Target, the dTTP/UTP pyrophosphatase of Alkaliphilus metalliredigens: MERLILASNSPRRKEILQNLHVKFDIIVSDVDEVFNEKDHPAKIVETLAYLKAEDVANRIDRDAIIIGADTIVVKNGIIGKPKNKQDARDILRTLSGDVHEVITGIVVLDTSSGYTVIDHVVTEVYMKKITDEEIERYIATGEPMDKAGAYGIQGRAAVFVEKIVGDYYNVVGLPICKLGEVLHKHFHINLL

Starting binder, a nanobody of 124 residues: QVQLVESGGGLVQAGGSLRLSCAASGFIFRNFAMAWFRRAPGKEREFVAAISGRRGTTYYTDSVKGRFTISRDHAKNTVSLQMNSLRPEDTAVYYCARIFIFGGRLLDSPYFYWGQGTRVTVSA

Here is the predicted structure of the unmutated complex.
């Protein structure tokens, strides 16, 4: 059993940590992701990240460092996963030719002490104007349907992203630079 | 569901002692930090003492240091506050809390869980 636990079922978060050759366990949280849309988006993601880490902390009985995370797309409100293909079209048209934010909340919880850090990271994502033909071709790949904002930066939507301001890995789903700083400063763990 | 139930409050003369107890349930007790706070009449709730999870590191506000001792019993899932050399200014409702500790300091957080409180009155 490893000291680090990722409290997430996200394959993208798993891959980020695996690519650093970090030893960790995965324990999937089982919490309802309910939030008040009136709360500030940063508070929403911090709360959801905490609930995931807390759920895992309530199910294990050992010393561990638990990492929780939650990621949302924000443009005039939170943009979730598309409900259907028409919703995906509408979302992509909304993001087209404009900037939006991707916000990830992170929580690191030490079960040996109860010491906890809660924080968030914001990245701005600039998209080119996307033609209706490009939208239809992208939707046909199936990629949009399980992703907030109807796109994934690591996949075929890479051709839509003109630039980002902030952490690329935050857009993927785990702001590894900030997480590494938190682990080093507060928990004396070096990812590299 | 997290439940915290305080007991041990009462009336005591100045210079006397009391021991407060807090029974915790609904979570893995030893994984979380615990604290006592108090609210005196007409005042805001203030931190009194905290104890970390498995390591049991203790923290105290200056006004109680040397007089109060926080402890925890992992077998019984209880946290206790031994209060010695009590003074009239210690009169308050005392609350048990499940907390987290950040940088050796308590941060105001919506993630704290609170008990109902137990009243301590210290007479002159």
């Amino acid at each position: 059993m490893e000291r680090l636990i990722l409290a997430s079922n996200s394959p993208r978060r798993k891959e980020i940590l695996q690519n650093l050759h970090v030893k960790f366990d995965i324990i999937v949280s089982d919490v309802d992701e309910v939030f008040n849309e009136k709360d500030h988006p940063a508070k929403i993601v911090e709360t959801l990240a905490y609930l995931k880490a807390e759920d895992v902390a309530n199910r294990i009985d050992r010393d561990a460092i638990i990492i929780g995370a939650d990621t949302i797309v924000v443009k005039n409100g939170i943009i979730g996963k598309p409900k259907n293909k028409q919703d995906a079209r509408d979302i992509l048209r909304t993001l087209s030719g404009d900037v939006h934010e991707v916000i990830t909340g992170i929580v690191v919880l030490d079960t040996s002490s109860g010491y906890t850090v809660i924080d968030h990271v914001v990245t701005e994502v600039y998209m080119k104007k996307i033609t209706d033909e490009e939208i239809e071709r992208y939707i046909a790949t199936g990629e949009p349907m399980d992703k907030a904002g109807a796109y994934g930066i690591q996949g075929r939507a890479a051709v839509f992203v003109e630039k980002i301001v902030g952490d690329y890995y935050n857009v993927v789903g785990l702001p590894i630079c900030k997480l590494g700083e938190v682990l080093h400063k507060h928990f004396h763990i070096n990812l590299l | 569901q997290v439940q915290l139930v305080e007991s041990g409050g009462g009336l005591v003369q100045a210079g006397g002692s009391l021991r407060l107890s807090c029974a915790a349930s609904g979570f893995i007790f030893r994984n979380f930090a615990m604290a006592w706070f108090r609210r005196a009449p007409g005042k805001e709730r203030e931190f009194v003492a905290a104890i970390s999870g498995r390591r049991g590191t203790t923290y105290y506000t200056d006004s109680v240091k040397g007089r109060f001792t926080i402890s925890r019993d992992h077998a019984k899932n209880t946290v206790s506050l031994q209060m010695n050399s009590l003074r009239p200014e210690d009169t308050a409702v005392y609350y048990c809390a499940r907390i987290f500790i950040f940088g050796g300091r308590l941060l105001d957080s919506p993630y704290f869980y609170w008990g109902q409180g137990t009243r301590v009155t210290v007479s002159a």

The site on the target centres on two strands and their connecting loop, D110 to I118. Beside them lie a helix bearing T47, Y50, E54, A57 and N58, the loop from I60 to D63, and another helix bearing K185 and H186.

All structures and outcomes here are computed predictions, and none comes from an assay. Numbering is sequential along each chain, without an antibody scheme. Mutations are always in the binder, and each mutant is compared with the template, the best design so far. The first template is the starting binder, which has no reliably modelled position on the target.

## Mutant 1

Q: Does F102I in CDR3 disrupt the binder's association with the target?

A: No, predicted association is essentially unaffected, and the template stays. Neither design is placed reliably enough to assign contacts. Isoleucine keeps the hydrophobic character without the ring, which suggests that an aromatic group is not essential here.

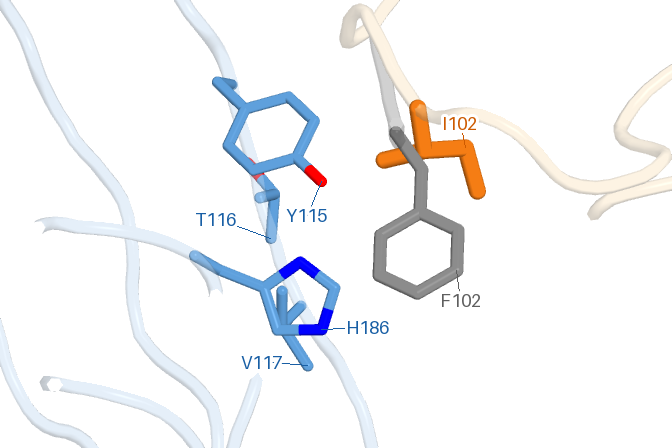
F102I near target Y115, V117 and H186, with the old side chain in grey, the new one in orange and target residues in blue. Throughout, dashed lines are the polar contacts of just the one model drawn; the text goes by what most predictions agree on, which may be fewer bonds.

## Mutant 2

Q: How would you characterise the impact of R30S/I101L on the bound state?

A: The bound state is predicted to be destabilised, so both mutations are dropped. R30S removes a long, positive side chain from CDR1, while I101L moves a hydrophobic branch in CDR3. Without a dependable complex, the loss cannot be traced to either.

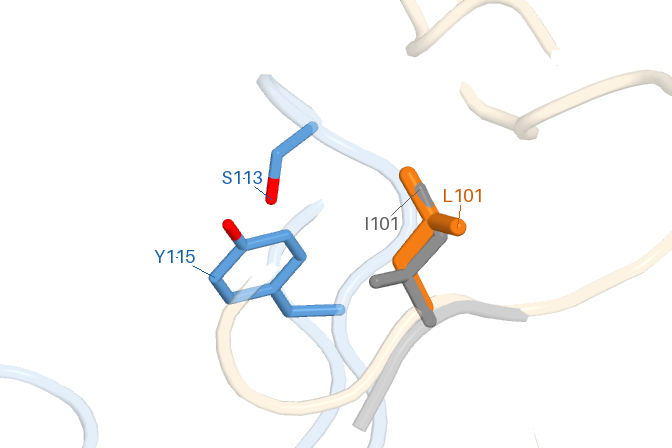
I101L beside target S113 and Y115.

## Mutant 3

Q: Suppose someone swapped in T57S/S109F. Would that be an upgrade for binding?

A: No, the prediction is more of a wash, and neither is kept. CDR2 loses a methyl group and CDR3 gains a large aromatic ring. Despite the added hydrophobic surface, the binder's placement remains uncertain.

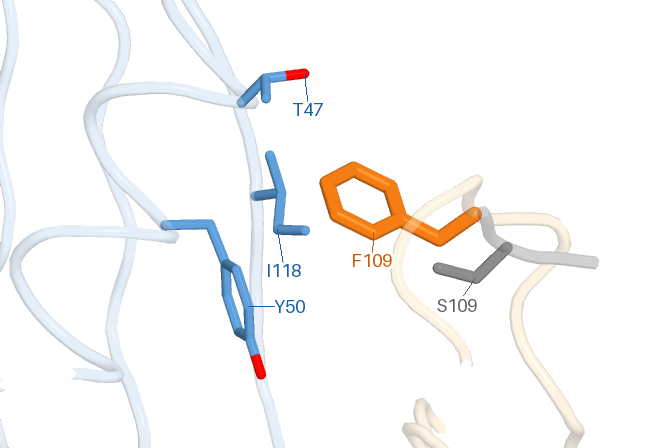
S109F with target T47, Y50 and I118.

## Mutant 4

Q: Does R54K/Y113N disrupt association with the target?

A: Yes, predicted association is disrupted, and the template stands. R54K keeps a positive charge in CDR2 but offers fewer hydrogen-bond donors, and Y113N replaces a CDR3 ring with a short amide. Either could matter, and there are no trustworthy contacts to separate them.

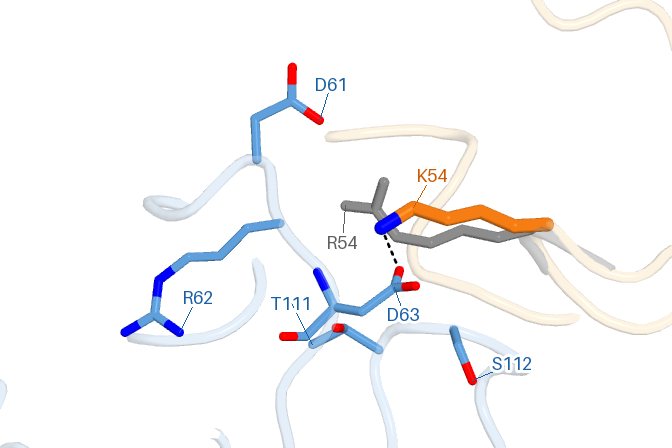
R54K near target D61, R62, D63, T111 and S112.

## Mutant 5

Q: What is the impact of A33Q/Y113R on the bound state?

A: The modelled bound state is destabilised, and the pair is set aside. A33Q adds polar bulk to CDR1, and Y113R adds positive charge to CDR3. The contacts are unknown, but this and the previous mutant both lose binder Y113, a possible common cause.

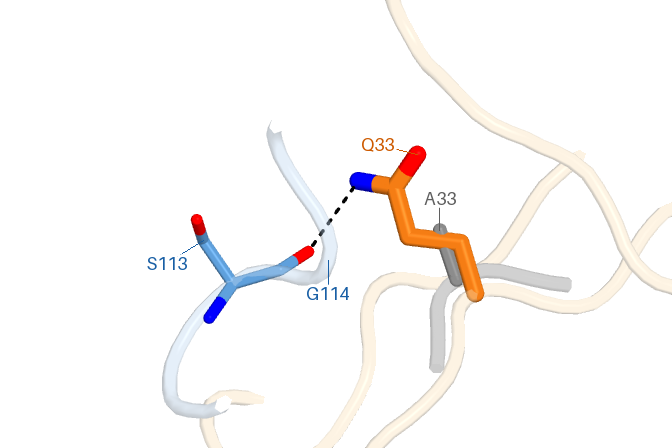
A33Q beside target S113 and G114.

## Mutant 6

Q: Suppose I99V/F102L went into CDR3. Would that be an upgrade?

A: No, a predicted downgrade, so neither is carried forward. Both side chains stay hydrophobic but shrink. The earlier tolerance of F102I casts some suspicion on I99V, although it is not tested alone and no reliable structure supports that guess.

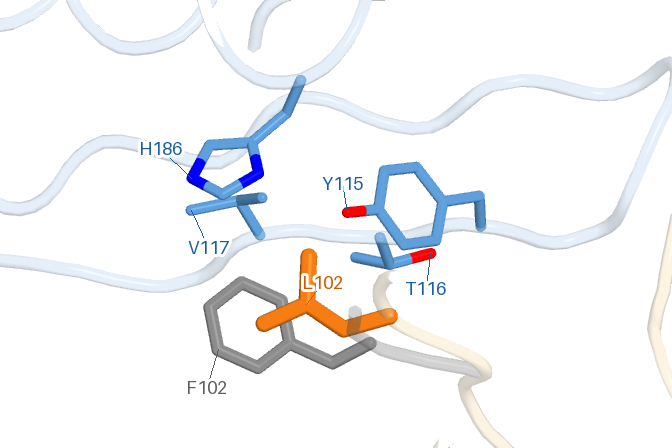
F102L with target Y115, T116, V117 and H186.

## Mutant 7

Q: Does Y113H by itself disrupt the binder's association?

A: Yes, association is predicted to be disrupted, and tyrosine stays. Histidine offers CDR3 a smaller, more polar ring without the hydroxyl. The binding geometry is unresolved, but a need for tyrosine's size or reach would also fit the losses in the pairs containing Y113N and Y113R.

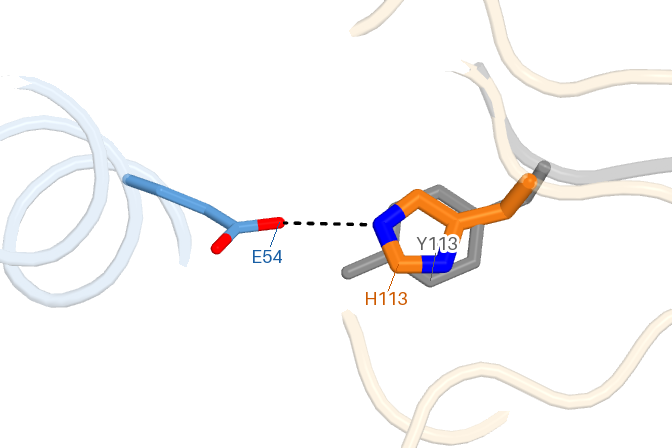
Y113H beside target E54.

## Mutant 8

Q: How would you characterise the effect of S52T/F102L on the bound state?

A: The computed bound state is about unaltered, and the template is retained. S52T adds a methyl group in CDR2, while F102L removes a ring from CDR3. No contacts can be trusted, but the apparent tolerance of leucine strengthens the suspicion that I99V is the costly part of mutant 6.

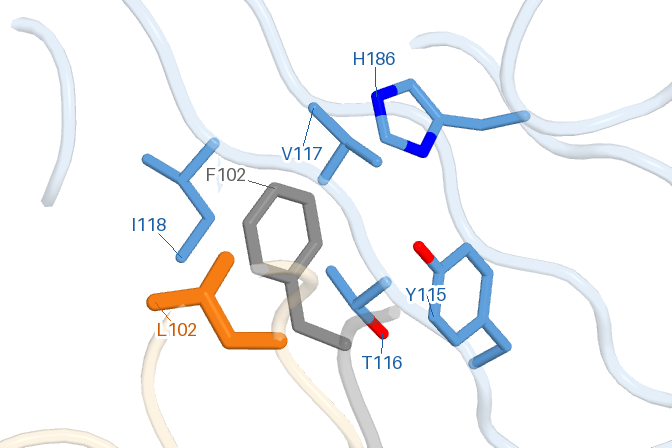
F102L near target Y115 to I118 and H186.

## Mutant 9

Q: Suppose someone swapped in F102R. Would binding get an upgrade?

A: No, a downgrade is predicted, and arginine is rejected. With no settled complex, the explanation rests on chemistry. Mutants with isoleucine or leucine here can match phenylalanine, whereas the charged one falls behind, so this CDR3 position probably prefers a hydrophobic side chain.

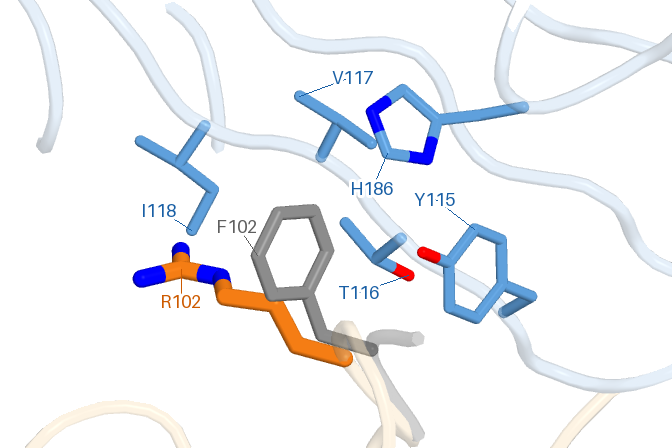
F102R near target Y115 to I118 and H186.

## Mutant 10

Q: Does T57S alone disrupt association with the target?

A: No, modelled association is much the same, and the template stays. Serine keeps the hydroxyl and gives up the methyl group, which seems to matter little at this CDR2 position. Where the binder sits is still unclear.

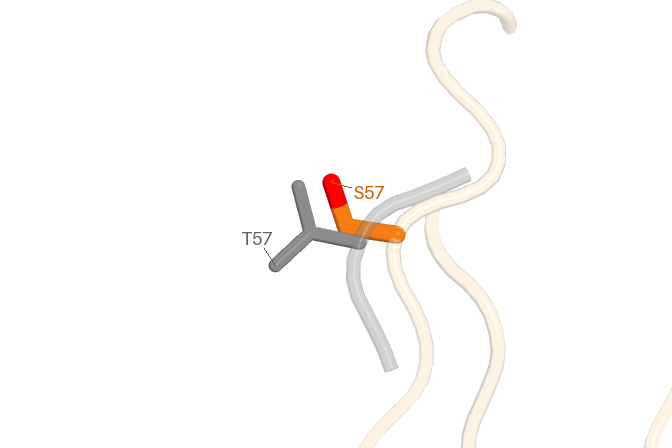
T57S, with no target residue close enough to be drawn.

## Mutant 11

Q: What does N31S do to the bound state?

A: It destabilises the predicted bound state, so asparagine stays in CDR1. Its amide reaches further than serine's hydroxyl and can donate hydrogen bonds to more partners at once. That may be what is lost, though neither model is firm enough to show it.

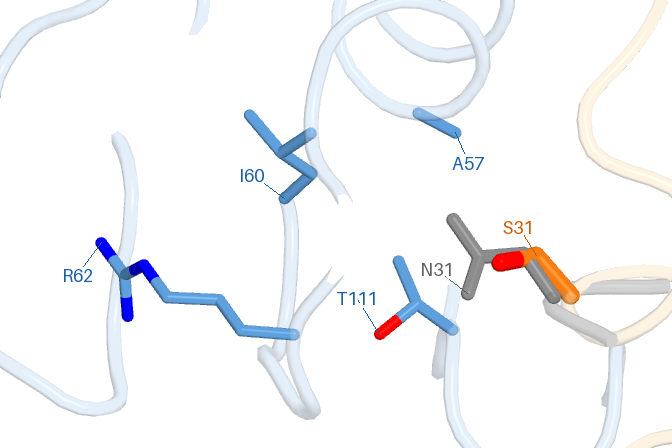
N31S with target A57, I60, R62 and T111.

## Mutant 12

Q: Suppose R54N went into CDR2. Would that be an upgrade for binding?

A: No, it is computed to be a wash and is not kept. A short, neutral amide does about as well as a long, positive side chain. The charge thus seems dispensable in this template, whose contacts remain undefined.

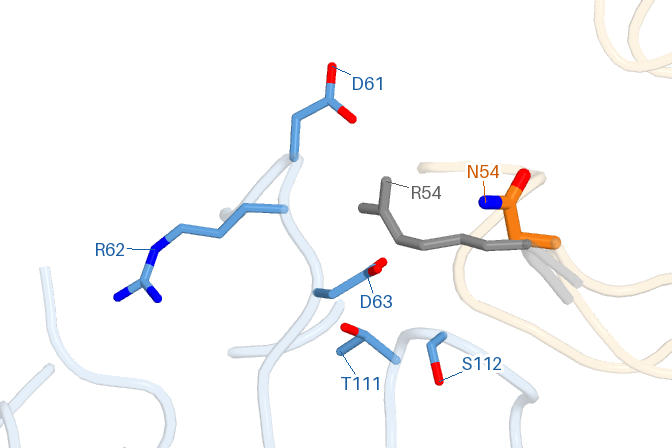
R54N near target D61, R62, D63, T111 and S112.

## Mutant 13

Q: Does Y111F in CDR3 disrupt the binder's association with the target?

A: No, predicted association is greatly promoted, and this mutant becomes the template. The binder now takes a well-defined position, with its F111 resting against target T47 and Y50 on the helix and I118 on the strand.

Only a hydroxyl has been removed. Burying such a group without a hydrogen-bond partner is costly, so this largely nonpolar patch plausibly accepts a plain ring much more readily than tyrosine.

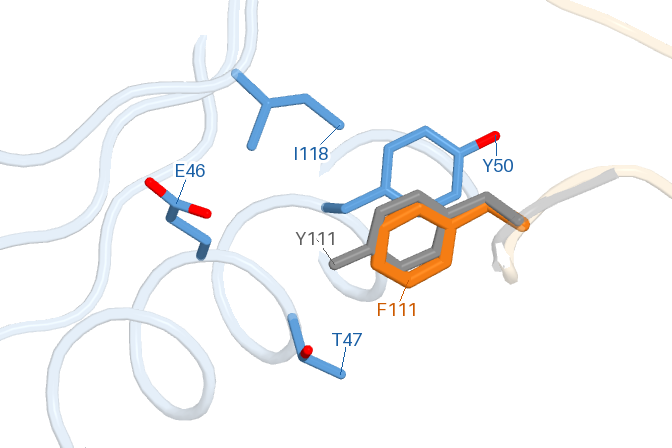
Y111F among target E46, T47, Y50 and I118.

## Mutant 14

Q: How would you characterise the impact of G53S/G103E on the bound state?

A: The modelled bound state is strongly stabilised, and both mutations join the template. In CDR2, G53 makes only a backbone hydrogen bond with target S112. The new serine hydrogen-bonds to the backbone of target T111, S112, S113 and G114, and pairs its own backbone with that of target S113.

In CDR3, E103 keeps glycine's backbone hydrogen bond to target Y115 and also reaches target H186, touching it and forming a hydrogen bond. Nearby, binder R55 gains contacts with target S112, and binder R54 trades a backbone bond with target T111 for a bond to the backbone of target D61. Replacing glycines may also stiffen the loops, but the gain cannot be divided between the mutations.

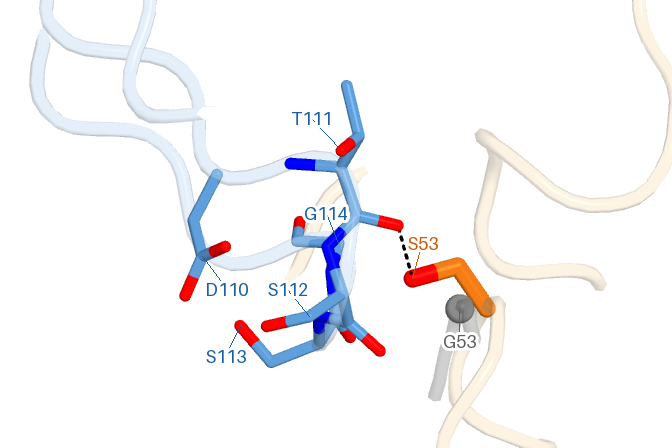
G53S beside target D110 to G114.

## Mutant 15

Q: Suppose someone swapped in I101L alone. Would that be an upgrade?

A: No, more of a wash in the prediction, so the template is unchanged. Either CDR3 residue lies against target Y115 and forms backbone hydrogen bonds with target G114 and T116. Neighbouring contacts shift, including a new salt bridge from binder R55 to target D110, but the backbone pairing seems indifferent to where the side chain branches.

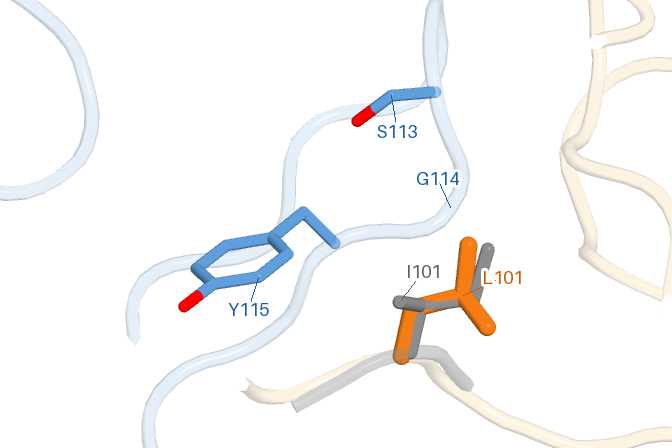
I101L with target S113, G114 and Y115.

## Mutant 16

Q: Does R30S alone disrupt association with the target?

A: No, computed association is about unaffected, and the template keeps R30. The CDR1 salt bridge to target D61 becomes a hydrogen bond, while binder E103 gains a salt bridge to target K185, among other shifts that may balance out. Each half of mutant 2 is therefore tolerated on this template, leaving that earlier loss unexplained.

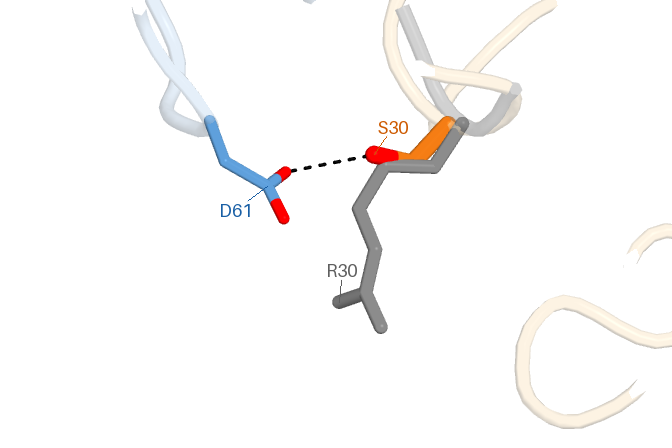
R30S beside target D61.

## Mutant 17

Q: How would you describe the effect of N31Q/S53T on the bound state?

A: The predicted bound state is severely destabilised, and both mutations are dropped. In the template, binder N31 hydrogen-bonds to the backbone of target A57 and I60 and touches target T111, while binder S53 bonds along the target's T111 to G114 backbone. The mutant can no longer be placed reliably. Each side chain grows by one carbon, which could spoil such close fits, but either or both may be responsible.

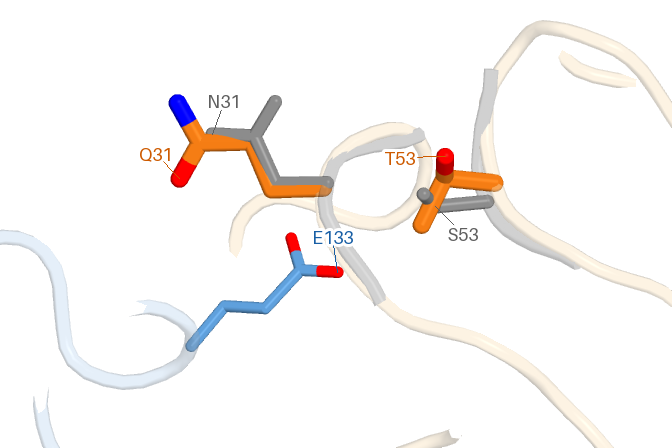
S53T and N31Q, with the old binder laid onto the new pose and target E133 drawn.

## Mutant 18

Q: Suppose F111M went into CDR3. Would that be an upgrade for binding?

A: No, a predicted downgrade, and phenylalanine stays. Methionine still touches target Y50 but loses target T47 and I118. Since tyrosine also fares worse here, the patch appears to favour a broad, rigid ring without a polar tip.

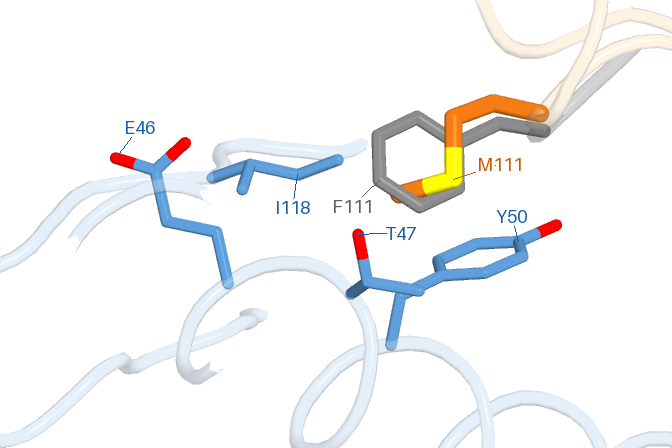
F111M among target E46, T47, Y50 and I118.

## Mutant 19

Q: Does R55E/I101L disrupt the binder's association with the target?

A: No, predicted association is promoted, and both mutations enter the template. In CDR2, E55 keeps the backbone pairing and packing with target S112, loses arginine's additional hydrogen bond to it, and adds contact with target S113. Binder L101 makes the same contacts as isoleucine.

Because I101L alone is neutral on the same template, R55E probably drives the gain, perhaps in combination with leucine. The contacts do not explain why a reversed charge would help, as E55 forms no salt bridge with the target.

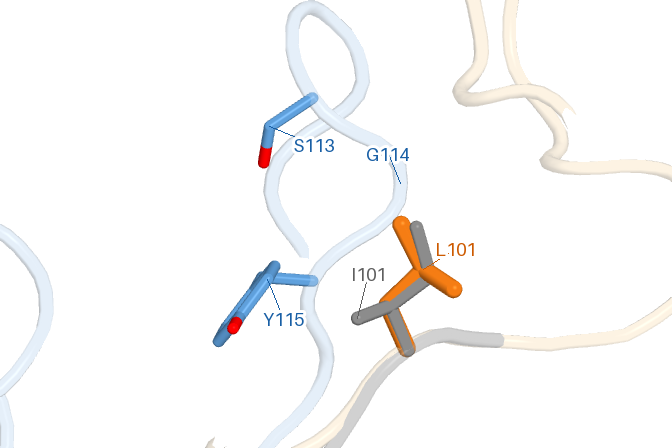
I101L beside target S113, G114 and Y115.

## The best design and what the target wants

The highest-ranked design is mutant 19, which carries G53S/R55E/I101L/G103E/Y111F. It has a confidently modelled interface and is predicted to bind far better than the starting binder.

Its sequence: QVQLVESGGGLVQAGGSLRLSCAASGFIFRNFAMAWFRRAPGKEREFVAAISSREGTTYYTDSVKGRFTISRDHAKNTVSLQMNSLRPEDTAVYYCARIFLFEGRLLDSPFFYWGQGTRVTVSA

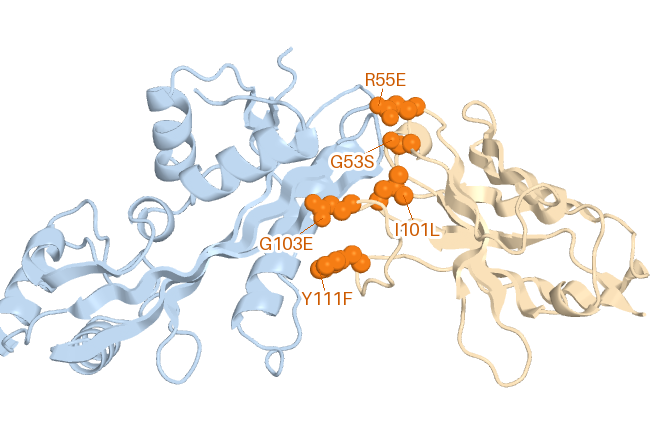
The whole final complex, with the target in pale blue, the binder in pale orange and side chains that differ from the start as orange spheres.

The predictions favour nonpolar rings over the patch around target Y50 and I118, which binder F111 and F100 both cover. At binder position 111, phenylalanine ranks above methionine and far above tyrosine. Along the target strand, binder position 101 pairs backbone to backbone with target G114 and T116 and accepts isoleucine or leucine. Binder F102 rests on target V117, consistent with a preference for a hydrophobic residue over arginine.

Against exposed target backbone, the predictions favour compact hydrogen-bonding side chains, namely binder N31 and S53. Serine's benefit is seen together with binder E103, which reaches target H186. Glutamate is also favoured at binder position 55, at least alongside L101.

The target's acidic residues find polar partners. Binder Y113 hydrogen-bonds to target E54, which may explain why every mutant replacing it ranks lower, and binder R98 forms a salt bridge with the same glutamate. Binder R30 and R54 pair with target D61, and R54 also with target D63, yet each tolerates a neutral replacement in the template where it is tested alone. A modelled salt bridge is thus not necessarily an essential one.

The predictions argue against a hydroxyl or flexible chain at binder position 111, arginine at 102, shortening N31, enlarging N31 and S53 together, and replacing Y113.